User: The target is the flagellar secretion chaperone FliS from Solirubrobacterales.

Target sequence: MLSLEPGRPMSTHLAASPQAYRESAVLTAPPERLVVMLYDGARRFLYQAAVTMRSGDVQTSHERLRRAEAIIDHLLATLDMSQGEIALQLESIYIFCQRLIGEARMKQDADKLDKVSELLGELRDAWDQVASAPQAARA

Starting nanobody, numbered sequentially: EVQLVESGGGLVQPGGSLTLSCAASGFIFRNFMMAWYRQAPGKKRELVAFILKNGSTDYMDSVKGRFTISRDNAKNSVYLQMNSLRAEDTAVYYCAALNIAAGLASWGQGTLVTVSS

The predicted pose of the binder on its target:
Amino acid sequence: MLSLEPGRPMSTHLAASPQAYRESAVLTAPPERLVVMLYDGARRFLYQAAVTMRSGDVQTSHERLRRAEAIIDHLLATLDMSQGEIALQLESIYIFCQRLIGEARMKQDADKLDKVSELLGELRDAWDQVASAPQAARA
Amino acid sequence: EVQLVESGGGLVQPGGSLTLSCAASGFIFRNFMMAWYRQAPGKKRELVAFILKNGSTDYMDSVKGRFTISRDNAKNSVYLQMNSLRAEDTAVYYCAALNIAAGLASWGQGTLVTVSS
Repeated sequence: MLSLEPGRPMSTHLAASPQAYRESAVLTAPPERLVVMLYDGARRFLYQAAVTMRSGDVQTSHERLRRAEAIIDHLLATLDMSQGEIALQLESIYIFCQRLIGEARMKQDADKLDKVSELLGELRDAWDQVASAPQAARA
Repeated sequence: EVQLVESGGGLVQPGGSLTLSCAASGFIFRNFMMAWYRQAPGKKRELVAFILKNGSTDYMDSVKGRFTISRDNAKNSVYLQMNSLRAEDTAVYYCAALNIAAGLASWGQGTLVTVSS
């Protein structure tokens, strides 16, 4: 993976400022952490969509669903198929989520959105374990 | 080695029932999400039903109400009860196991279900 380290030269004799280190730490977050953040974002939008769907706010619900779908589209589009069977199963799961969201929109079925969120939650928790245990991820 | 063995497929008439079984070995079964997939002739393999570690389930719309997935952690087994079978349910059915944290994913060899008069 390409590093996002800025090639910025040290401009001061006090270049070890705490603010510069905090910015660098954010830029070096592990890829698994970024995946967890995407799952959390999708689940937040699904929750908001389900609540507004149940309250009859169709316009807000639709906008929240579009945001959740965009995250799932991104996860699917960036999936590394060279990773074998795990990538194939994840691909199928993301496609399944896309279909459930589409059906929920058509039928105004907020319970389906809760089901998608639950499935993504299990995946999210699994990725969070990888992000929190760097040695175990290589198994 | 992770191993999944499906059984219970066969020829059945429309409206009939079958129970598919999947025996798992070589891994800590309770830590895996389990699923059934199917692949009809000339089509891509598709997810039919899943069951999470906590027992939560869901299904593709075309089988909801007719199919029931279940798991028995004591027997390292997952099941698919298929009722009110239709011709379009004809496919090879695959058991699948997934544990992202362990980096493990596996498929069984499949069991053929044929729904025909």

Reply: All structures and binding effects here come from computation, not measurement.

User: The first round changes the nanobody by I28→T/D58→S. What happens?

Reply: I28 has no lasting target contact, while D58 grazes the target's L100 and K115. Predicted binding is greatly improved, and this becomes the parent sequence. T28 also makes no lasting contact, but S58 rests against target F96, and binder M60 meets target R99. Removing a charge beside hydrophobic residues may help, though this round cannot separate the two changes.

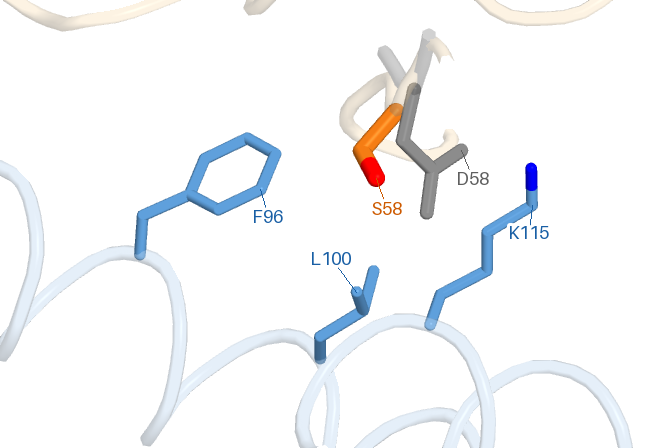
D58→S near target F96, L100 and K115, with the old side chain gray, the new one orange and target residues blue. Here and below, any dashes link polar atoms that lie close in one sampled model; the text counts only contacts that most of the models share.

User: What about L52→Q?

Reply: L52 lies against the target's E118, L119 and E122. Predicted binding is essentially unchanged, so the parent sequence stays. Q52 still touches L119 and E122, and hydrogen-bonds to E122 and the E118 backbone. These polar bonds may simply offset the loss of leucine's hydrophobic packing.

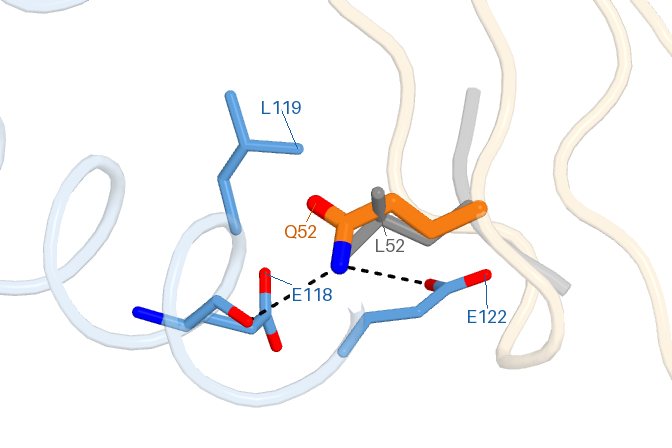
L52→Q beside target E118, L119 and E122.

User: How does N54→S fare?

Reply: N54 only brushes target E118 and E122. This change improves predicted binding and joins the parent sequence. S54 makes just a glancing contact with E122, and binder L98 loses its packing against target Q89, so the contacts do not explain the gain.

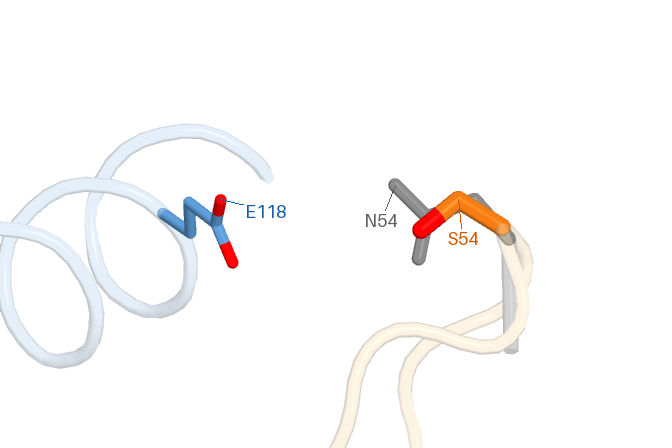
N54→S near target E118.

User: What does I100→Y do?

Reply: I100, in CDR3, nestles against target L123, A126 and W127. Predicted binding is reduced, and isoleucine stays. Y100 keeps those partners and also reaches target I86 and L90, while binder M33 loses target L123. This hydrophobic patch may accommodate the bulky ring or its polar hydroxyl poorly, despite the added contacts.

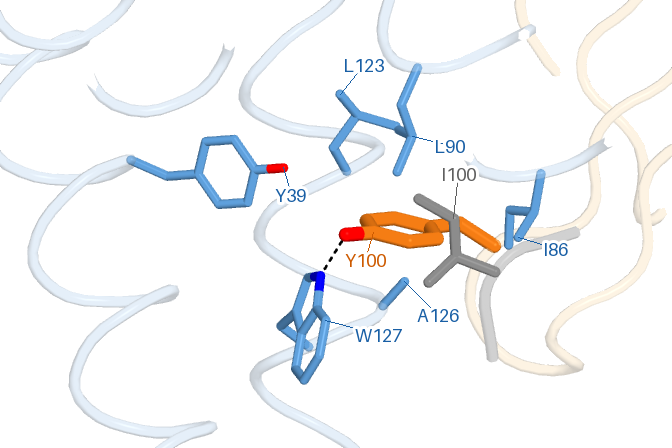
I100→Y among target I86, L90, L123, A126 and W127.

User: And S106→T?

Reply: S106 has a backbone hydrogen bond with target Q89. Predicted binding is about the same, so serine remains. T106 only skims Q89, while binder Y37 gains contact with it and other framework contacts shift. The gains and losses may cancel.

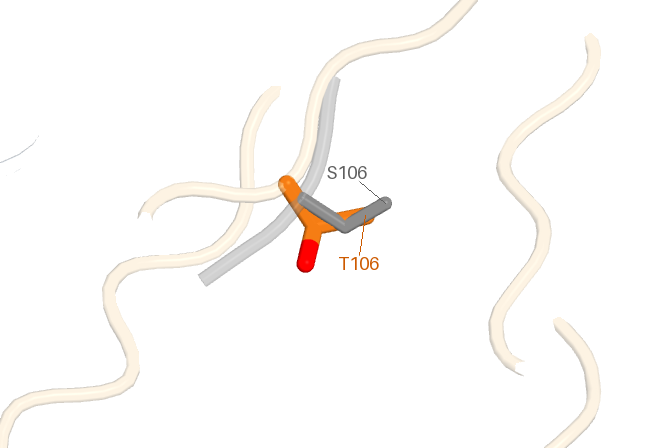
S106→T, with the old binder laid onto the new pose and no target residue near enough to draw.

User: What comes of S54→Y/S106→R?

Reply: S54 grazes target E122, and S106 has its backbone bond with target Q89. The pair leaves predicted binding roughly unchanged and is not kept. Y54 finds no stable partner, while R106 preserves the bond, which plausibly needs no particular side chain.

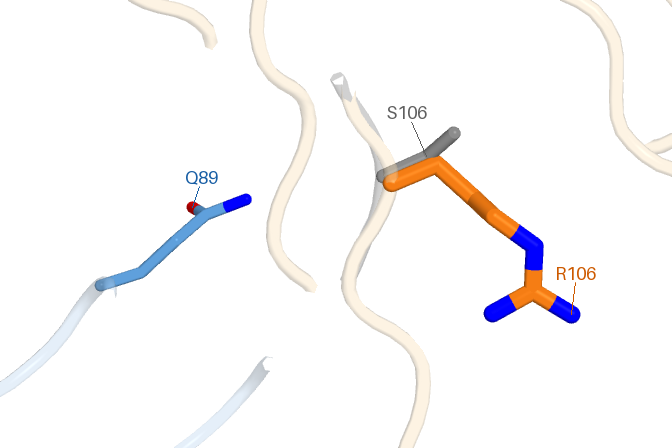
S106→R beside target Q89.

User: What about K53→H?

Reply: K53, in CDR2, leans on target E122 and shares a backbone hydrogen bond with it. There is no real change in predicted binding, and lysine stays. H53 retains both interactions and adds a hydrogen bond to E122, perhaps making up for lysine's lost charge.

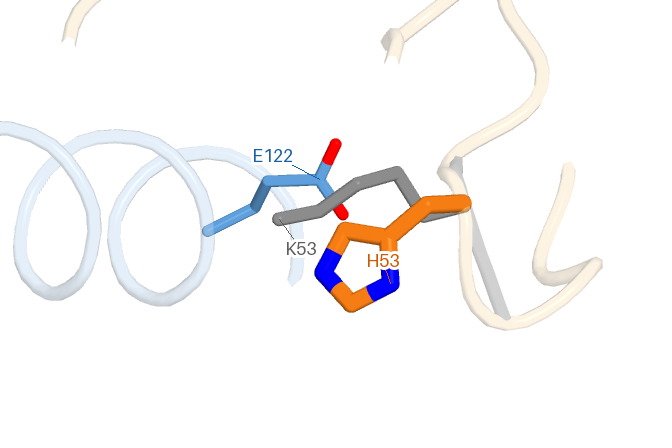
K53→H beside target E122.

User: How does M33→K turn out?

Reply: M33, in CDR1, touches target L119, E122 and L123. Predicted binding holds about level, leaving the parent sequence as it is. K33 forms a salt bridge with E122 and keeps L123 but loses L119. The cost of partly burying a charge may cancel the bridge's benefit.

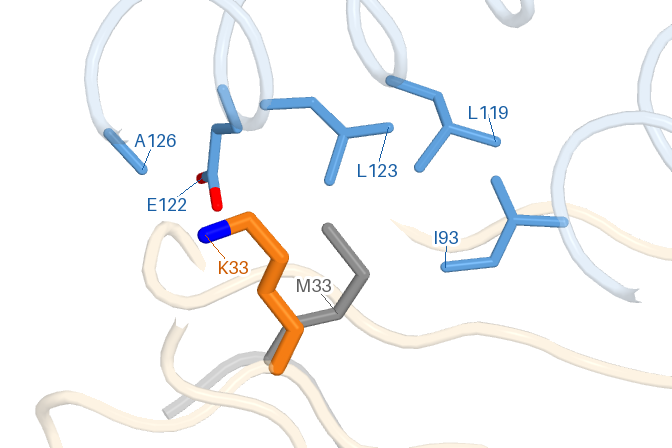
M33→K among target I93, L119, E122, L123 and A126.

User: What happens with L52→G/A105→R?

Reply: L52 sits against target E118, L119 and E122, and A105 against target E85 and I86. Predicted binding is sharply reduced, and both changes are dropped. G52 scarcely reaches E122. R105 forms a salt bridge with E85 and trades I86 for target Q89, while binder A101 loses target A126 and Q129. Glycine may leave a gap, or arginine may displace CDR3, but neither change is isolated.

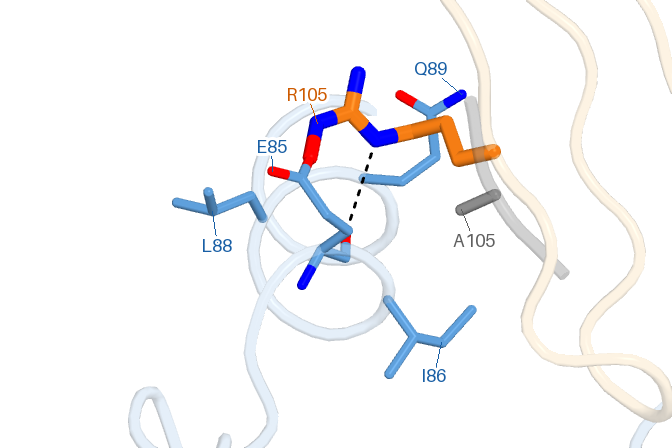
A105→R near target E85, I86, L88 and Q89.

User: And M33→I?

Reply: M33 contacts target L119, E122 and L123. With predicted binding effectively unchanged, methionine stays. I33 only brushes E122 and L123, while binder S54 gains a backbone hydrogen bond with E122. Methionine's packing therefore seems either modest in value or easily compensated.

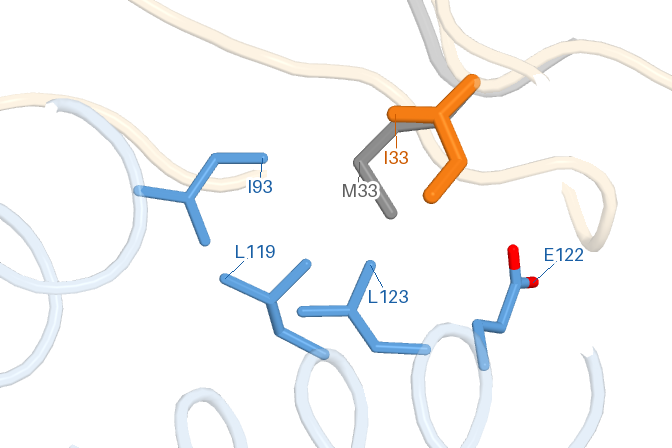
M33→I near target I93, L119, E122 and L123.

User: What does S58→I do?

Reply: In the current parent sequence, S58 of CDR2 lightly touches target F96, L100 and K115. Predicted binding is improved, and the change is carried forward. I58 packs against those residues and target L119, and binder F50 gains target I93. The branched hydrocarbon probably fills a hydrophobic patch that serine leaves mostly uncovered.

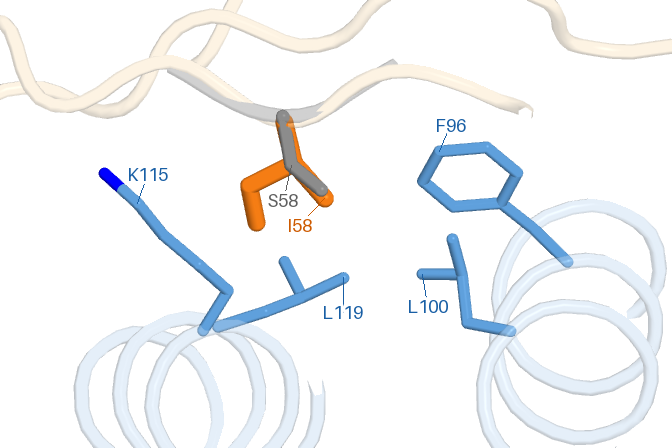
S58→I among target F96, L100, K115 and L119.

User: How about M33→L?

Reply: M33 now rests on target E122 and L123. Predicted binding barely moves, so leucine is not adopted. L33 keeps only E122, suggesting that the L123 contact from this position contributes little.

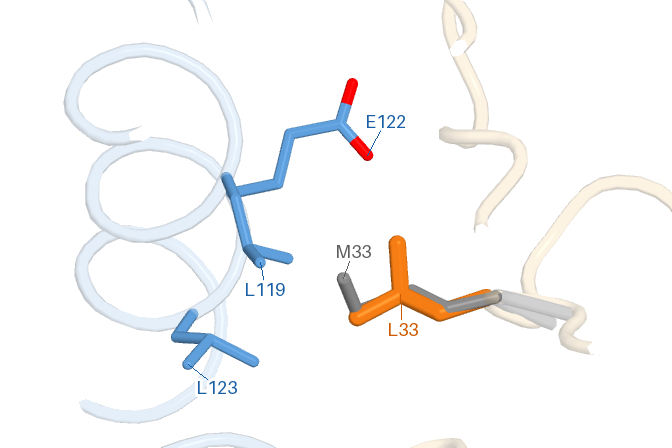
M33→L near target L119, E122 and L123.

User: What follows from L98→V?

Reply: L98, in CDR3, lies against target I86. The round leaves predicted binding about the same, and the parent sequence stands. V98 still reaches I86, while binder I100 gains target I86 and L90. A smaller hydrophobic residue seems sufficient, perhaps because the loop adjusts around it.

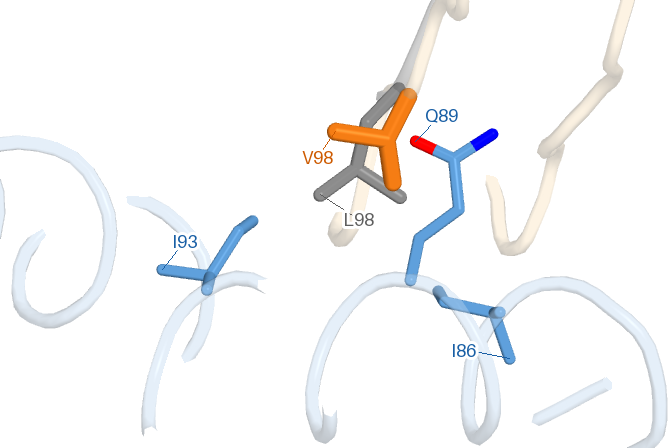
L98→V near target I86, Q89 and I93.

User: What about N31→D/I58→D?

Reply: N31 has no persistent target contact, whereas I58 covers target F96, L100, K115 and L119. Predicted binding is greatly reduced, and the pair is discarded. D31 likewise has no steady partner, D58 keeps only K115, and binder K64 comes near the like-charged target K112. Lost hydrophobic packing at position 58 is the likelier cause, though this round alone cannot establish that.

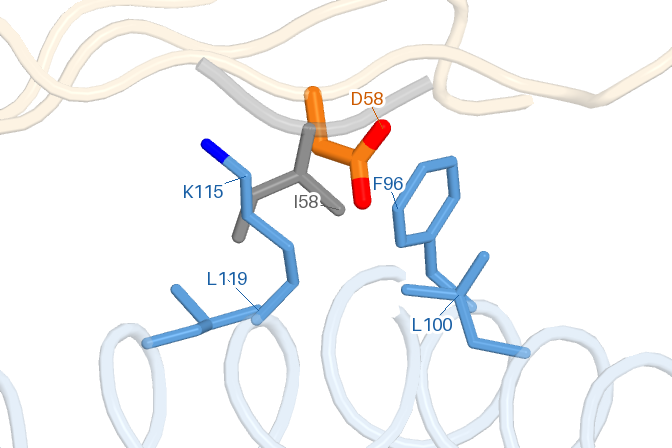
I58→D among target F96, L100, K115 and L119.

User: And S54→R?

Reply: S54 now shares a backbone hydrogen bond with target E122. Predicted binding is essentially unchanged, so serine is retained. R54 makes the same bond without forming a salt bridge, which may be why its charge adds nothing evident.

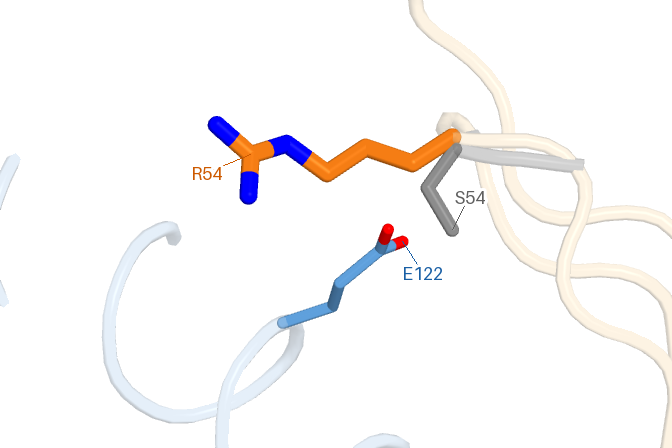
S54→R beside target E122.

User: What does I58→D do alone?

Reply: I58 again starts against target F96, L100, K115 and L119. Predicted binding is strongly reduced, and isoleucine stays. D58 touches F96 and K115 but loses L100 and L119, and binder E46 loses its salt bridge with target R99. This change is thus enough for a large loss, probably because a carboxylate gives up water poorly on a hydrophobic surface, even with a lysine nearby.

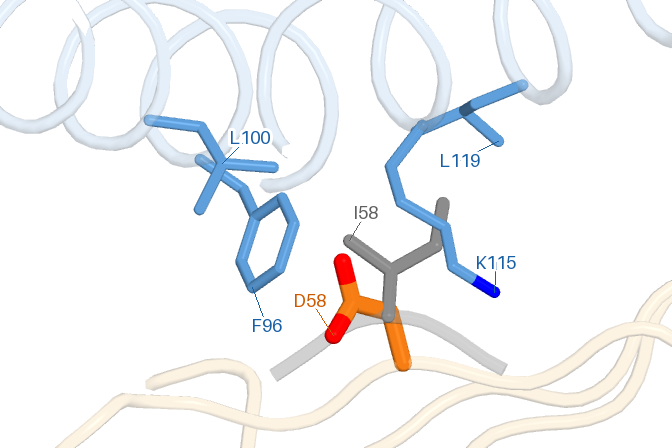
I58→D beside target F96, L100, K115 and L119.

User: How does R30→K/M33→L fare?

Reply: R30 makes no consistent target contact, and M33 touches target E122 and L123. Predicted binding shows no clear shift, so neither change is kept. K30 also lacks a steady partner and L33 retains only E122, consistent with conservative changes at tolerant positions.

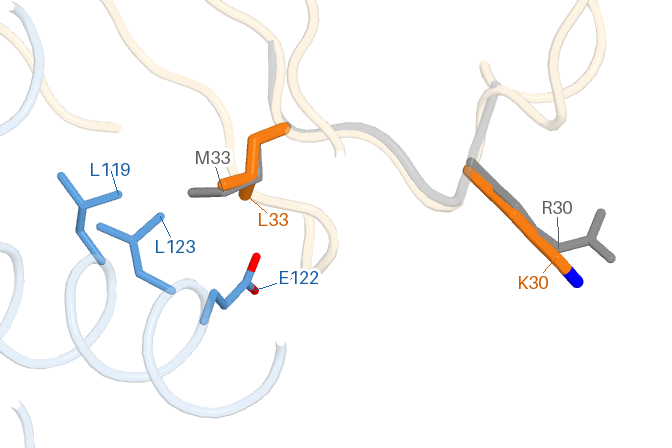
R30→K/M33→L, shown with target L119, E122 and L123.

User: Which design is best overall, and what does this target want from a binder?

Reply: The best carries I28→T/N54→S/D58→I relative to the start. Its predicted binding is greatly improved, and its interface is modelled with confidence.

Final sequence: EVQLVESGGGLVQPGGSLTLSCAASGFTFRNFMMAWYRQAPGKKRELVAFILKSGSTIYMDSVKGRFTISRDNAKNSVYLQMNSLRAEDTAVYYCAALNIAAGLASWGQGTLVTVSS

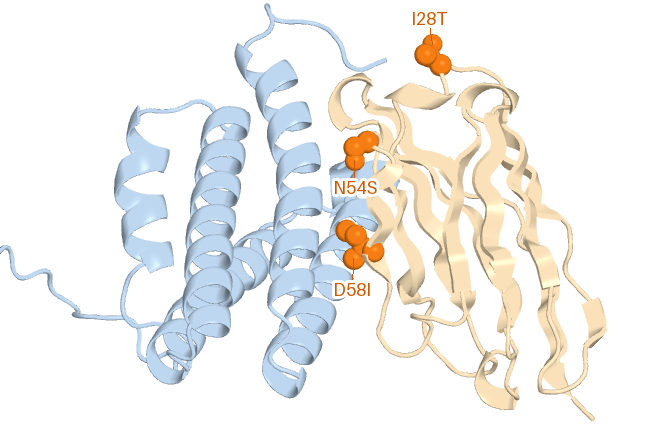
The whole final complex, with the target pale blue, the binder pale orange and side chains that differ from the start as orange spheres.

The predictions favor well-fitted hydrophobic side chains against the target's helices. Binder position 58 is the clearest case: facing target F96, L100, K115 and L119, isoleucine beats serine and far outdoes aspartate. At binder position 100, isoleucine suits target L123, A126 and W127 better than tyrosine. Binder L47 and F50 also cover target I93 and F96, although no round varies them.

Around this core, the modelled CDR2 hydrogen-bonds to target K115, E118 and E122, and CDR3 to target Q89, often through backbone atoms. Binder E46 and D61, also never varied, form salt bridges with basic target residues. In the binder, position 52 accepts leucine or glutamine, and position 54 favors serine over asparagine, with arginine doing about as well as serine. Positions 33, 53, 98 and 106 tolerate the replacements tried.

The predictions argue against aspartate at binder position 58, tyrosine at 100, and glycine at 52 combined with arginine at 105. They also give little reason to chase extra side-chain hydrogen bonds or salt bridges to target E122, which leave predicted binding about unchanged.